The surface this antibody Fv covers belongs to a DUF1877 family protein from Intrasporangiaceae. It mixes two characters: a strongly acidic stretch of loop, and a patch where aliphatic and aromatic side chains lie open. The heavy chain covers much of the acidic stretch, while the light chain reaches over the greasier patch and its acidic rim. All structures here are modelled, and every binding outcome is computed from those models; nothing is measured.

Target sequence: MGIDVAFFSAPSDAAAAEAERRPGGPLGWPVQVGTRKTGWLRKEAVIEEAGAAFDGFAARGYDGVVNMGKLEELLTGAPYDRLEEDPRWGGEISDDDPPEDCGVLSVTDTLRDALAAAPEGALENIVGAWAQTEELAPQDGEGPTRDDLDRHLAFLHQLRDLAARAHDTGHHLYWYFQT
Starting antibody, heavy-chain and light-chain: VH: QVQLQQSGPGLVKPSGTLSLTCAVSGATIDGYYRKSWVRQSPGRGLEWIGGISSKGNTEYSPSLKSRVTMSVDQPKNQFSLHLTSVTAADTAVYYCARRRRFFMYWGQGTLVTVSS VL: DIQLTQSPSSLSVSVGDRVTITCRASQAIKGFVAWYQQKPGKAPKLLLYATVALHSGVPSRFSGSGSGTDFTLTISSLQPEDFATYYCQHQSYGLFFGGGTKVEIK

A model of the two together, with the target as the first chain:
Amino acid sequence: MGIDVAFFSAPSDAAAAEAERRPGGPLGWPVQVGTRKTGWLRKEAVIEEAGAAFDGFAARGYDGVVNMGKLEELLTGAPYDRLEEDPRWGGEISDDDPPEDCGVLSVTDTLRDALAAAPEGALENIVGAWAQTEELAPQDGEGPTRDDLDRHLAFLHQLRDLAARAHDTGHHLYWYFQT
Amino acid sequence: QVQLQQSGPGLVKPSGTLSLTCAVSGATIDGYYRKSWVRQSPGRGLEWIGGISSKGNTEYSPSLKSRVTMSVDQPKNQFSLHLTSVTAADTAVYYCARRRRFFMYWGQGTLVTVSS
Amino acid sequence: DIQLTQSPSSLSVSVGDRVTITCRASQAIKGFVAWYQQKPGKAPKLLLYATVALHSGVPSRFSGSGSGTDFTLTISSLQPEDFATYYCQHQSYGLFFGGGTKVEIK
């Protein structure tokens, strides 16, 4: 996936909406705030980096909707079509018009709970099938490499750890994306 | 799965009122979603007619605003379109839609013909 | 107002061909682009969202790319079921679509 993304936790949709409006998102990524003149006809960007305000991690290449729905189907056996009925599956977090170049969508609480409760080895058992879902599979038809599987598994462990912390505090999971 | 099922007459007389209803299953219509109507004439692209936000605010295409109303029936999980004073130019396939940020769920489409 | 211009408006191709459809915005887009497939008598079907992401069940021969003013949909090896009309859409809360690209059998 060619957009910058993060998964993060927040206590409510209202708090998650603050992350949506925050420059650089929940992790306070670097943003250009201006330019300065450095010579005749030359300018350079002024960059600010606010840093993280939310518990989360960067996760380029993973979407919080289809990839997460397929993951939940594999972890729980719940049919993907039933997950689409959950208002938190890729759900809007407010009625306000968000910025055009970024946003936040909710992740289901059932996925958070399934990840938090996942037994030892559960992620390792499903990562191969998850990597081969139509939406994650390599486009060359060769199947995932060992490096692909290691990358996917590292992501799943980060997501599980975030989900466990969110579960323990009554927080929800969210997906942040920006261009 | 979320599905949108349209109903309403496919033939309307000139100067009459076009009325369509969209029933949603697999999701409620009272969340942070926009309920929309879109139409498509033969050989043309898609034309937005209007929408209702979850706050109940309506927004209509400027070219149609004087003739269009939309409404929501929350107990029935339905929303509706009314377009008055129709002419042959209003002949089109009409689609209802329910929009999340990235996903637009479409009804099956209803061809409405305006003819004597 | 942002206008989306698709090119080509139609093309004649054979099964197995690589197909590239472009969507050009009248000014730089800050947001994301979706791609839809529409067959006669059917509602548009979402193929790609967030410019690059595949919708559920969409085969990997479809891909998206682009930023700023230029966005593309690519079909790496056209299949018989891919003959259809394709539309781009700006996925902010804007309300406009590209004019469509009809992909026909040669």

Residues are numbered sequentially along each chain, not by an antibody scheme. The acidic stretch includes target Glu92, Asp95, Asp96, Glu100 and Asp101; the greasier patch includes target Ile3, Val65, Val66, Trp89, Leu105, Trp175 and Phe177. Each mutant below is built on the parent sequence, meaning the best design found so far, and is compared with it. Try to predict each outcome before reading the answer.

Q: The first mutant carries two mutations, heavy-chain Arg101 to Ser and light-chain Tyr93 to Phe. Arg101, in CDR-H3, rests against target Pro98 and Phe177, and its side chain hydrogen-bonds to the backbone of target Pro99, Glu100 and Cys102. Tyr93, in CDR-L3, hydrogen-bonds to target Glu92 and touches Pro98. What happens to computed binding?

A: It goes down, so the parent sequence stays. Ser101 keeps a backbone hydrogen bond to target Glu92 but loses the long side chain's reach, and Phe93 makes no steady contact. Lost hydrogen bonds probably matter, though the pair cannot show which mutation costs more.

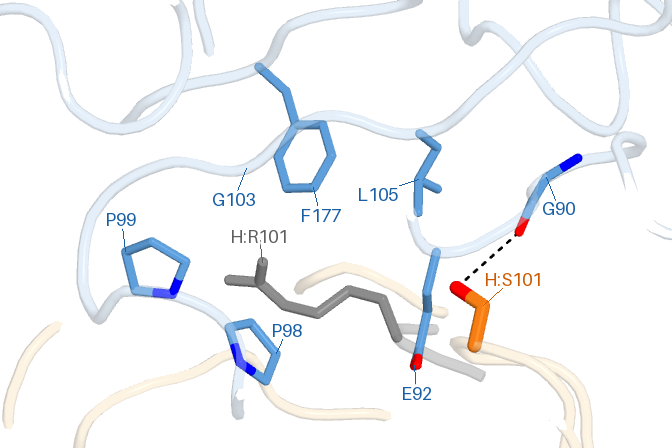
Close-up of heavy-chain Arg101 (gray) to Ser (orange), with target residues including Glu92, Pro98, Pro99 and Phe177 in blue. Dashes in these pictures mark polar contacts in a single prediction; the text goes by what most predictions agree on, which may be fewer bonds.

Q: Next come heavy-chain Lys55 to Met and light-chain Tyr49 to Gly together. Lys55, in CDR-H2, forms a salt bridge with target Asp96 and lies against Asp95. Tyr49, a light-chain framework residue, hydrogen-bonds to target Asp63 and covers Val66. Is the mutant predicted to bind better or worse?

A: Far worse, and the parent sequence is unchanged. The model gives no reliable placement of this mutant on the target, so its new contacts cannot be read. Both mutations remove polar groups that face acidic residues, a plausible cause, but their effects are not separated here.

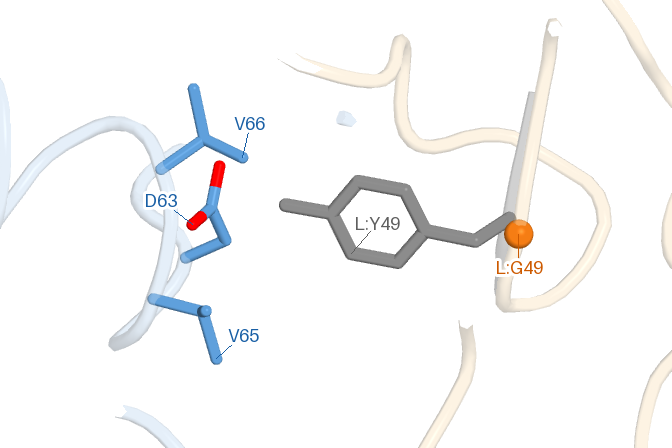
Close-up of light-chain Tyr49 to Gly, with the mutant laid onto the earlier design's pose and target Asp63, Val65 and Val66 drawn.

Q: Light-chain Gly31 to Asn is a single mutation in CDR-L1. Gly31 only grazes target Glu100, Asp101 and Thr179. Does a larger, polar side chain help?

A: Computed binding drops sharply, and the mutant is set aside. Asn31 gains a backbone-to-backbone hydrogen bond with target Glu100 and sits against Asp101 and Thr179, so the local contacts look richer. The whole antibody, however, settles in a different pose. The contacts alone do not explain the loss.

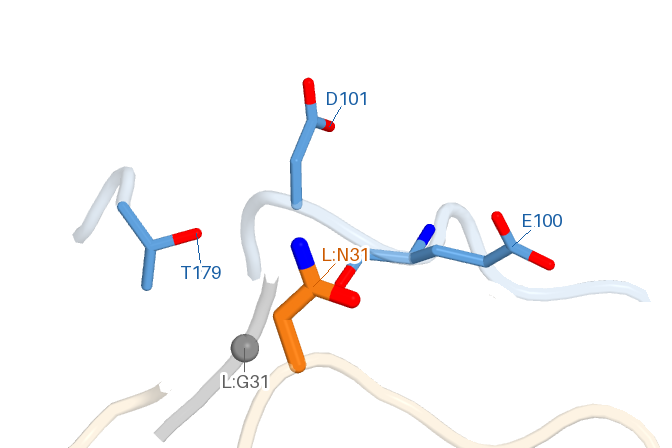
Close-up of light-chain Gly31 to Asn, with target Glu100, Asp101 and Thr179.

Q: Two heavy-chain mutations are combined: Tyr32 to Asn in CDR-H1 and Glu59 to Tyr in CDR-H2. Tyr32 lies across target Glu92, Ile93, Ser94 and Asp95. Glu59 has no steady contact with the target. Where does computed binding go?

A: Up, and this mutant becomes the parent sequence. The Asn32 side chain hydrogen-bonds to the backbone of target Glu92, while Tyr59 still makes no steady contact. Heavy-chain Arg34 shifts its salt bridge from target Asp97 to Glu92, and the Lys55 salt bridge with Asp96 is lost. A smaller polar residue at 32 and one less negative charge at 59 could each suit an acidic surface, but the gain belongs to the pair.

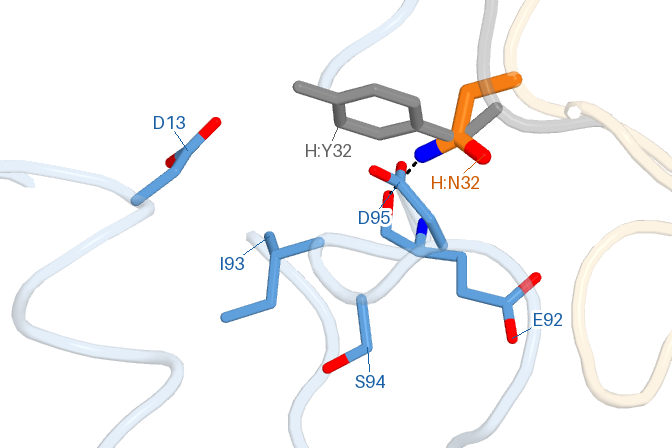
Close-up of heavy-chain Tyr32 to Asn, with target Asp13, Glu92, Ile93, Ser94 and Asp95.

Q: Heavy-chain Ser54 to Asp puts a negative charge into CDR-H2. Ser54 sits at the edge of target Asp95 and Asp96. How does the mutant compare with the parent sequence?

A: Computed binding holds about level, so the parent sequence is kept. Asp54 lies close to the like-charged target Asp96, which should be unfavorable. Elsewhere, heavy-chain Tyr59 now touches Asp96, and Arg100 and Phe103 rest against target Trp89; these contacts may offset the repulsion.

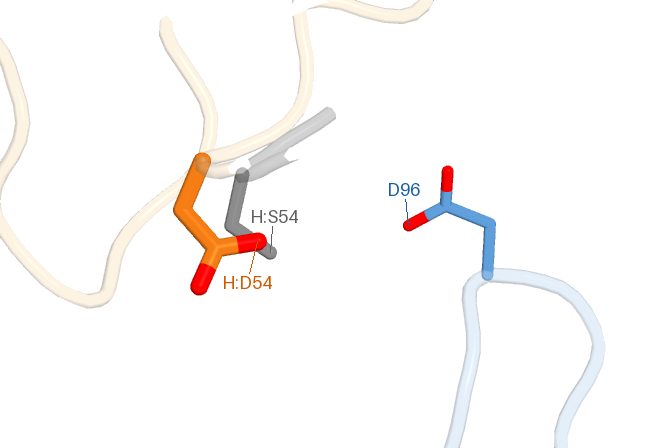
Close-up of heavy-chain Ser54 to Asp, with the old binder laid onto the new pose and target Asp96 drawn.

Q: In CDR-L2, light-chain His55 is replaced by Trp. His55 makes only slight contact with target Val66 and Glu135. What does a large aromatic side chain do here?

A: The mutant is predicted to bind better, and it becomes the parent sequence. Trp55 spreads over target Val65, Val66 and Trp89, and light-chain Tyr49 now also reaches Val65 and Trp175. The likely reason is size and hydrophobicity: Trp covers a greasy surface that His hardly used. The heavy-chain Arg34 salt bridge with Glu92 is absent from this model, so the gain comes despite that loss.

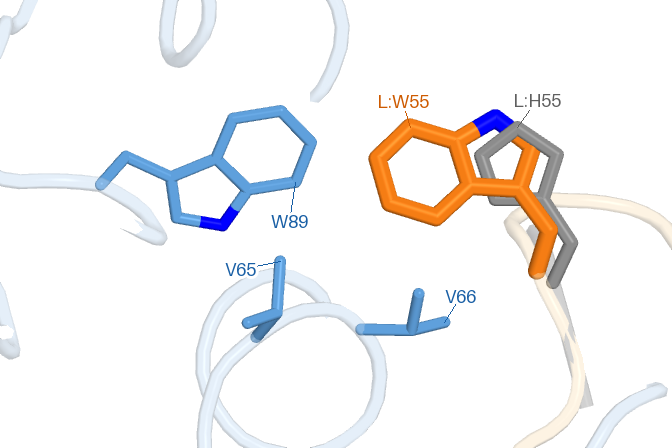
Close-up of light-chain His55 to Trp, with target Val65, Val66 and Trp89.

Q: The neighboring residue, light-chain Leu54, is changed to Phe. Leu54 rests against target Glu135. Does an aromatic ring improve on it?

A: There is no real change in computed binding, and the parent sequence stands. Phe54 touches the same residue, Glu135. One hydrophobic side chain replaces another beside an acidic partner, so little may be gained from the ring. Small contacts shift nearby, with light-chain Tyr49 and Trp55 both losing touch with target Val65.

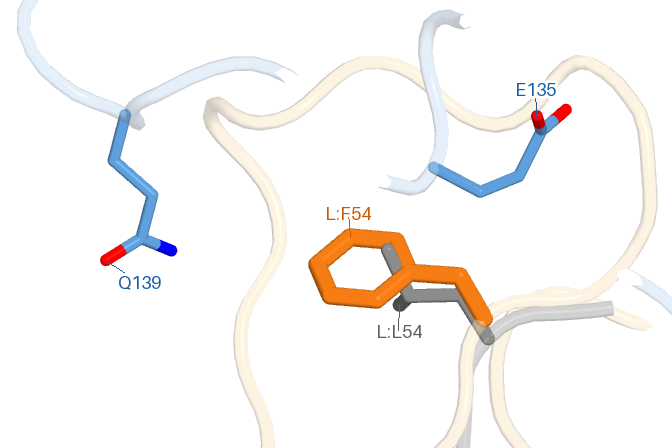
Close-up of light-chain Leu54 to Phe, with target Glu135 and Gln139.

Q: Light-chain Tyr49 is now mutated alone, to Met. In the parent sequence it hydrogen-bonds to target Asp63 and lies against Val65 and Trp175. Can a flexible hydrophobic side chain stand in for it?

A: Computed binding falls a long way, and the mutant is not carried forward. Met49 still touches target Asp63 and Val65, but the hydrogen bond to Asp63 and the contact with Trp175 are gone. Met has no hydroxyl group to bond with the acid and no aromatic ring, which probably explains much of the loss.

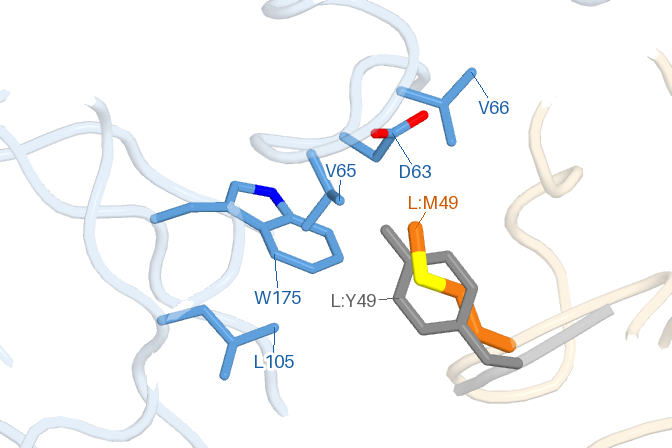
Close-up of light-chain Tyr49 to Met, with target Asp63, Val65, Val66, Leu105 and Trp175.

Q: Heavy-chain Lys55 to Thr removes a positive charge from CDR-H2. In the parent sequence, Lys55 forms a salt bridge with target Asp96. Is that charge essential?

A: Apparently not, since computed binding is essentially unchanged; the parent sequence remains as it was. Thr55 hydrogen-bonds to Asp96, and heavy-chain Ser53 and Asn57 gain hydrogen bonds to the same residue. Neutral polar groups can evidently satisfy this acid in the model, which may make up for the lost salt bridge.

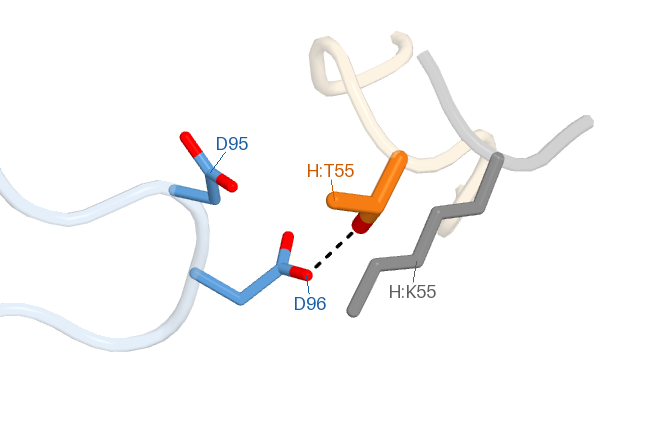
Close-up of heavy-chain Lys55 to Thr, with target Asp95 and Asp96.

Q: Light-chain Lys30, in CDR-L1, becomes Tyr. Lys30 rests against target Glu100, with Asp101 close by. What follows when the charge is exchanged for an aromatic ring?

A: The mutant is predicted to bind far worse, so the parent sequence is retained. Tyr30 only skims target Glu100 and Asp101. Heavy-chain Lys55 gains a salt bridge with Asp95, yet that does not rescue the result. The loss of a positive charge beside two acids is the likeliest reason.

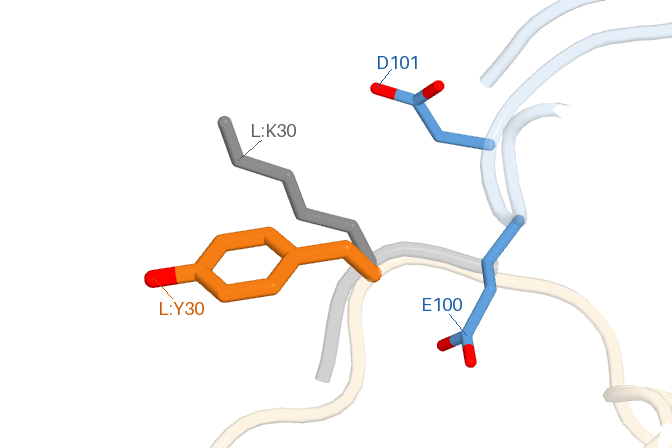
Close-up of light-chain Lys30 to Tyr, with target Glu100 and Asp101.

Q: Heavy-chain Phe103 to Glu is paired with light-chain Ser92 to Gly. Phe103, in CDR-H3, lies against target Leu105 and makes a backbone hydrogen bond to Glu92. Ser92, in CDR-L3, has only marginal contact with target Glu100. Does the pair raise or lower computed binding?

A: Neither, to any clear extent, and the parent sequence is kept. Glu103 has no steady contact with the target, and Gly92 remains marginal. Heavy-chain Arg101 regains contact with target Glu92, and Arg100 hydrogen-bonds to the backbone of Pro87; such gains may compensate. The contacts do not settle why losing Phe103 costs so little.

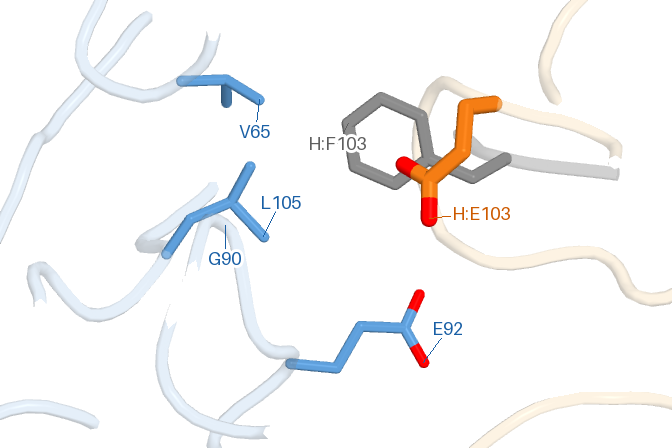
Close-up of heavy-chain Phe103 to Glu, with target Val65, Gly90, Glu92 and Leu105.

Q: Light-chain Ala53, in CDR-L2, is changed to Phe. Ala53 just reaches target Asp63. What does the larger side chain do?

A: Computed binding goes up, and this mutant becomes the parent sequence. Phe53 lies against target Ile3, Val5, Gly61, Asp63 and Trp175. As a large hydrophobic side chain, it probably fills greasy surface that Ala is too small to cover. Heavy-chain Arg34 also recovers its salt bridge with Glu92, and Ser53 and Asn57 of the heavy chain hydrogen-bond to Asp96.

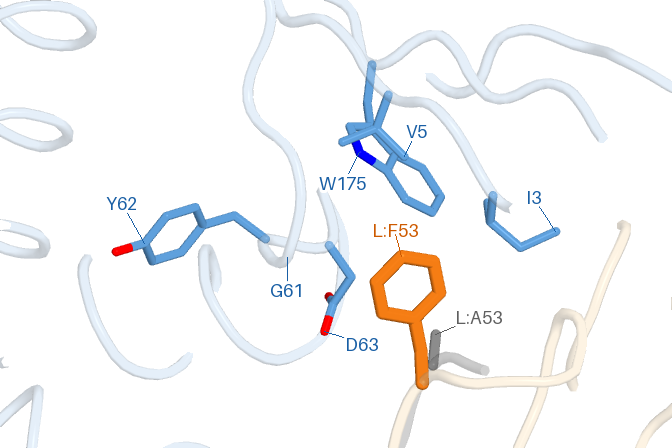
Close-up of light-chain Ala53 to Phe, with target Ile3, Val5, Gly61, Tyr62, Asp63 and Trp175.

Q: Light-chain Val52 to Thr makes a CDR-L2 residue more polar at nearly the same size. Val52 rests against target Ile3. How much does this matter?

A: Very little: computed binding is about the same, and the parent sequence does not change. Thr52 keeps only a faint contact with Ile3. The similar size of the two side chains may limit the cost, and Ile3 is still covered by light-chain Phe32 and Phe53 in the parent sequence.

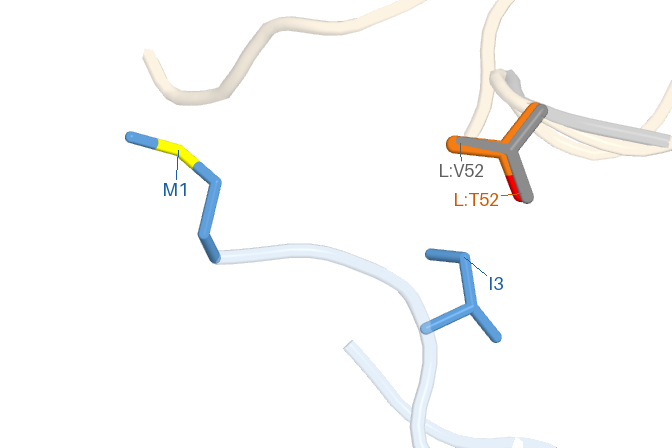
Close-up of light-chain Val52 to Thr, with target Met1 and Ile3.

Q: Heavy-chain Arg100 to Lys keeps the positive charge in CDR-H3. The Arg100 side chain hydrogen-bonds to the backbone of target Asp86 and Trp89 and lies against Pro87 and Gly91. Is Arg itself needed?

A: The prediction shows no meaningful difference, and Arg stays in the parent sequence. Lys100 hydrogen-bonds to the backbone of target Trp89 and Gly90 and touches Glu92. A second long, positively charged side chain can plausibly find equivalent partners on this loop.

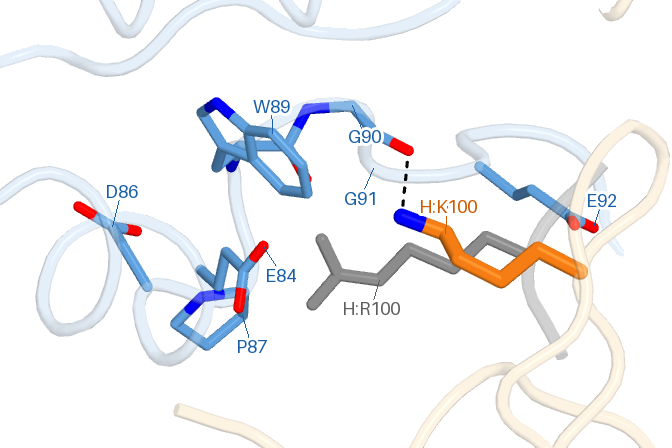
Close-up of heavy-chain Arg100 to Lys, with target residues including Asp86, Trp89, Gly90 and Glu92.

Q: Light-chain Tyr49 is mutated again, this time to Pro. In the parent sequence it hydrogen-bonds to target Asp63 and rests against Asp63 and Trp175. What is the effect now that Phe53 and Trp55 are nearby?

A: Computed binding plunges, and the mutant is dropped. Pro49 has no steady contact with the target. On the heavy chain, Arg34 switches its salt bridge from Glu92 to Asp97, and Ser53 and Asn57 lose their hydrogen bonds to Asp96. Like Gly and Met, Pro lacks the hydroxyl and aromatic ring of Tyr, so the same inference fits all three mutants.

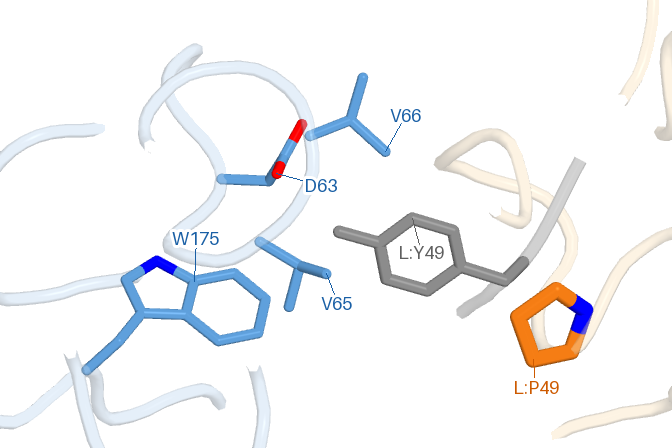
Close-up of light-chain Tyr49 to Pro, with target Asp63, Val65, Val66 and Trp175.

Q: Heavy-chain Lys55 to Arg preserves the charge in CDR-H2. In the parent sequence, Lys55 barely meets target Asp96. Does Arg do more?

A: It makes more contact, forming a salt bridge with Asp96, yet computed binding stays flat and the parent sequence is retained. Ser53 and Asn57 already hydrogen-bond to Asp96 in the parent sequence, so another partner for this acid may add little.

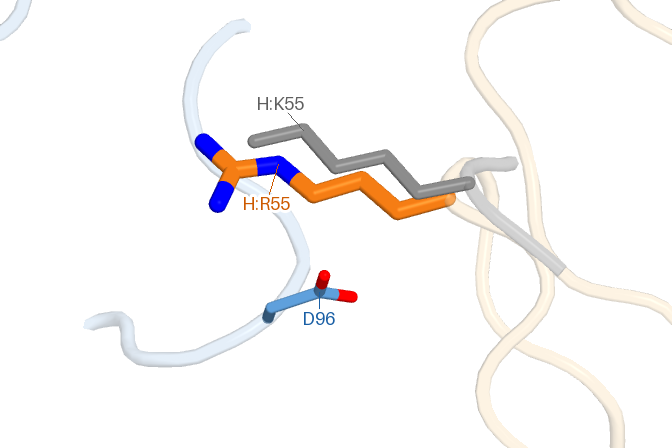
Close-up of heavy-chain Lys55 to Arg, with target Asp96.

Q: Two heavy-chain mutations are joined: Gly26 to Arg in CDR-H1 and Arg100 to Tyr in CDR-H3. Gly26 lies at the fringe of target Glu85. Arg100 hydrogen-bonds to the backbone of target Asp86 and Trp89 and touches Pro87 and Gly91. What is the combined result?

A: Computed binding is roughly even with the parent sequence, which is therefore kept. Arg26 forms a salt bridge with target Glu85 but sits near the like-charged target Arg82. Tyr100 touches Glu92 without the former hydrogen bonds, and the heavy-chain Arg34 salt bridge with Glu92 disappears. Gains and losses may cancel, but the pair hides each mutation's own effect.

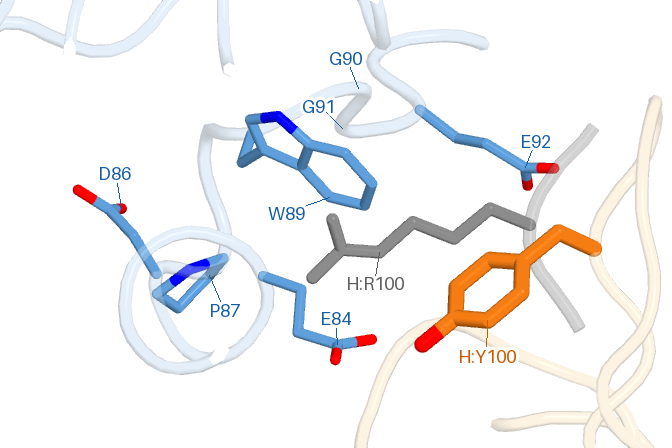
Close-up of heavy-chain Arg100 to Tyr, with target residues including Asp86, Pro87, Trp89 and Glu92.

Q: Which design is the overall best, and what does it contain?

A: It is the mutant that introduced light-chain Phe53. It also carries light-chain Trp55 and heavy-chain Asn32 and Tyr59, and it is predicted to bind far better than the starting antibody.

Final antibody, heavy-chain and light-chain: VH: QVQLQQSGPGLVKPSGTLSLTCAVSGATIDGNYRKSWVRQSPGRGLEWIGGISSKGNTYYSPSLKSRVTMSVDQPKNQFSLHLTSVTAADTAVYYCARRRRFFMYWGQGTLVTVSS VL: DIQLTQSPSSLSVSVGDRVTITCRASQAIKGFVAWYQQKPGKAPKLLLYATVFLWSGVPSRFSGSGSGTDFTLTISSLQPEDFATYYCQHQSYGLFFGGGTKVEIK

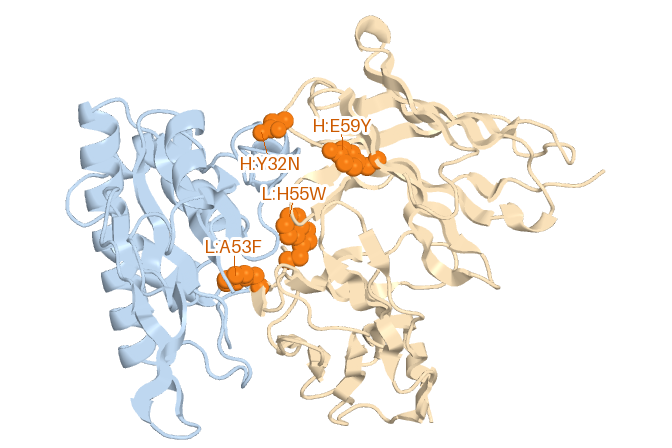
The whole final complex, with the target pale blue, the binder pale orange, and the side chains that differ from the start shown as orange spheres.

Q: What does this target want from a binder?

A: The predictions favor large hydrophobic side chains at light-chain 53 and 55, where Phe and Trp cover the patch around target Ile3, Val65, Val66, Trp89 and Trp175. They favor keeping Tyr at light-chain 49, which combines a hydrogen bond to Asp63 with an aromatic surface; Met and Pro each fail there alone, and Gly fails alongside another mutation. Facing Glu100 and Asp101, they favor Lys over Tyr at light-chain 30, and Gly over Asn at light-chain 31, for reasons the contacts leave open.

On the heavy chain, Asn32 with Tyr59 is favored as a pair. Arg101 looks worth keeping for its many contacts, though it was tested only together with light-chain Tyr93. Position 55 accepts Lys, Arg or Thr near Asp96, while Met there is unresolved. Position 100 accepts Arg or Lys, and Tyr when paired with Arg26. Light-chain 52 and 54 tolerate modest changes, and so does heavy-chain 54, even to Asp. Phe103 seems dispensable in the one pair that tests it.

What to avoid, then, is losing the Tyr49 hydrogen bond and ring, taking the positive charge from light-chain 30, or leaving small side chains over the greasy patch. Extra charge pairing at Asp96 is not predicted to add much.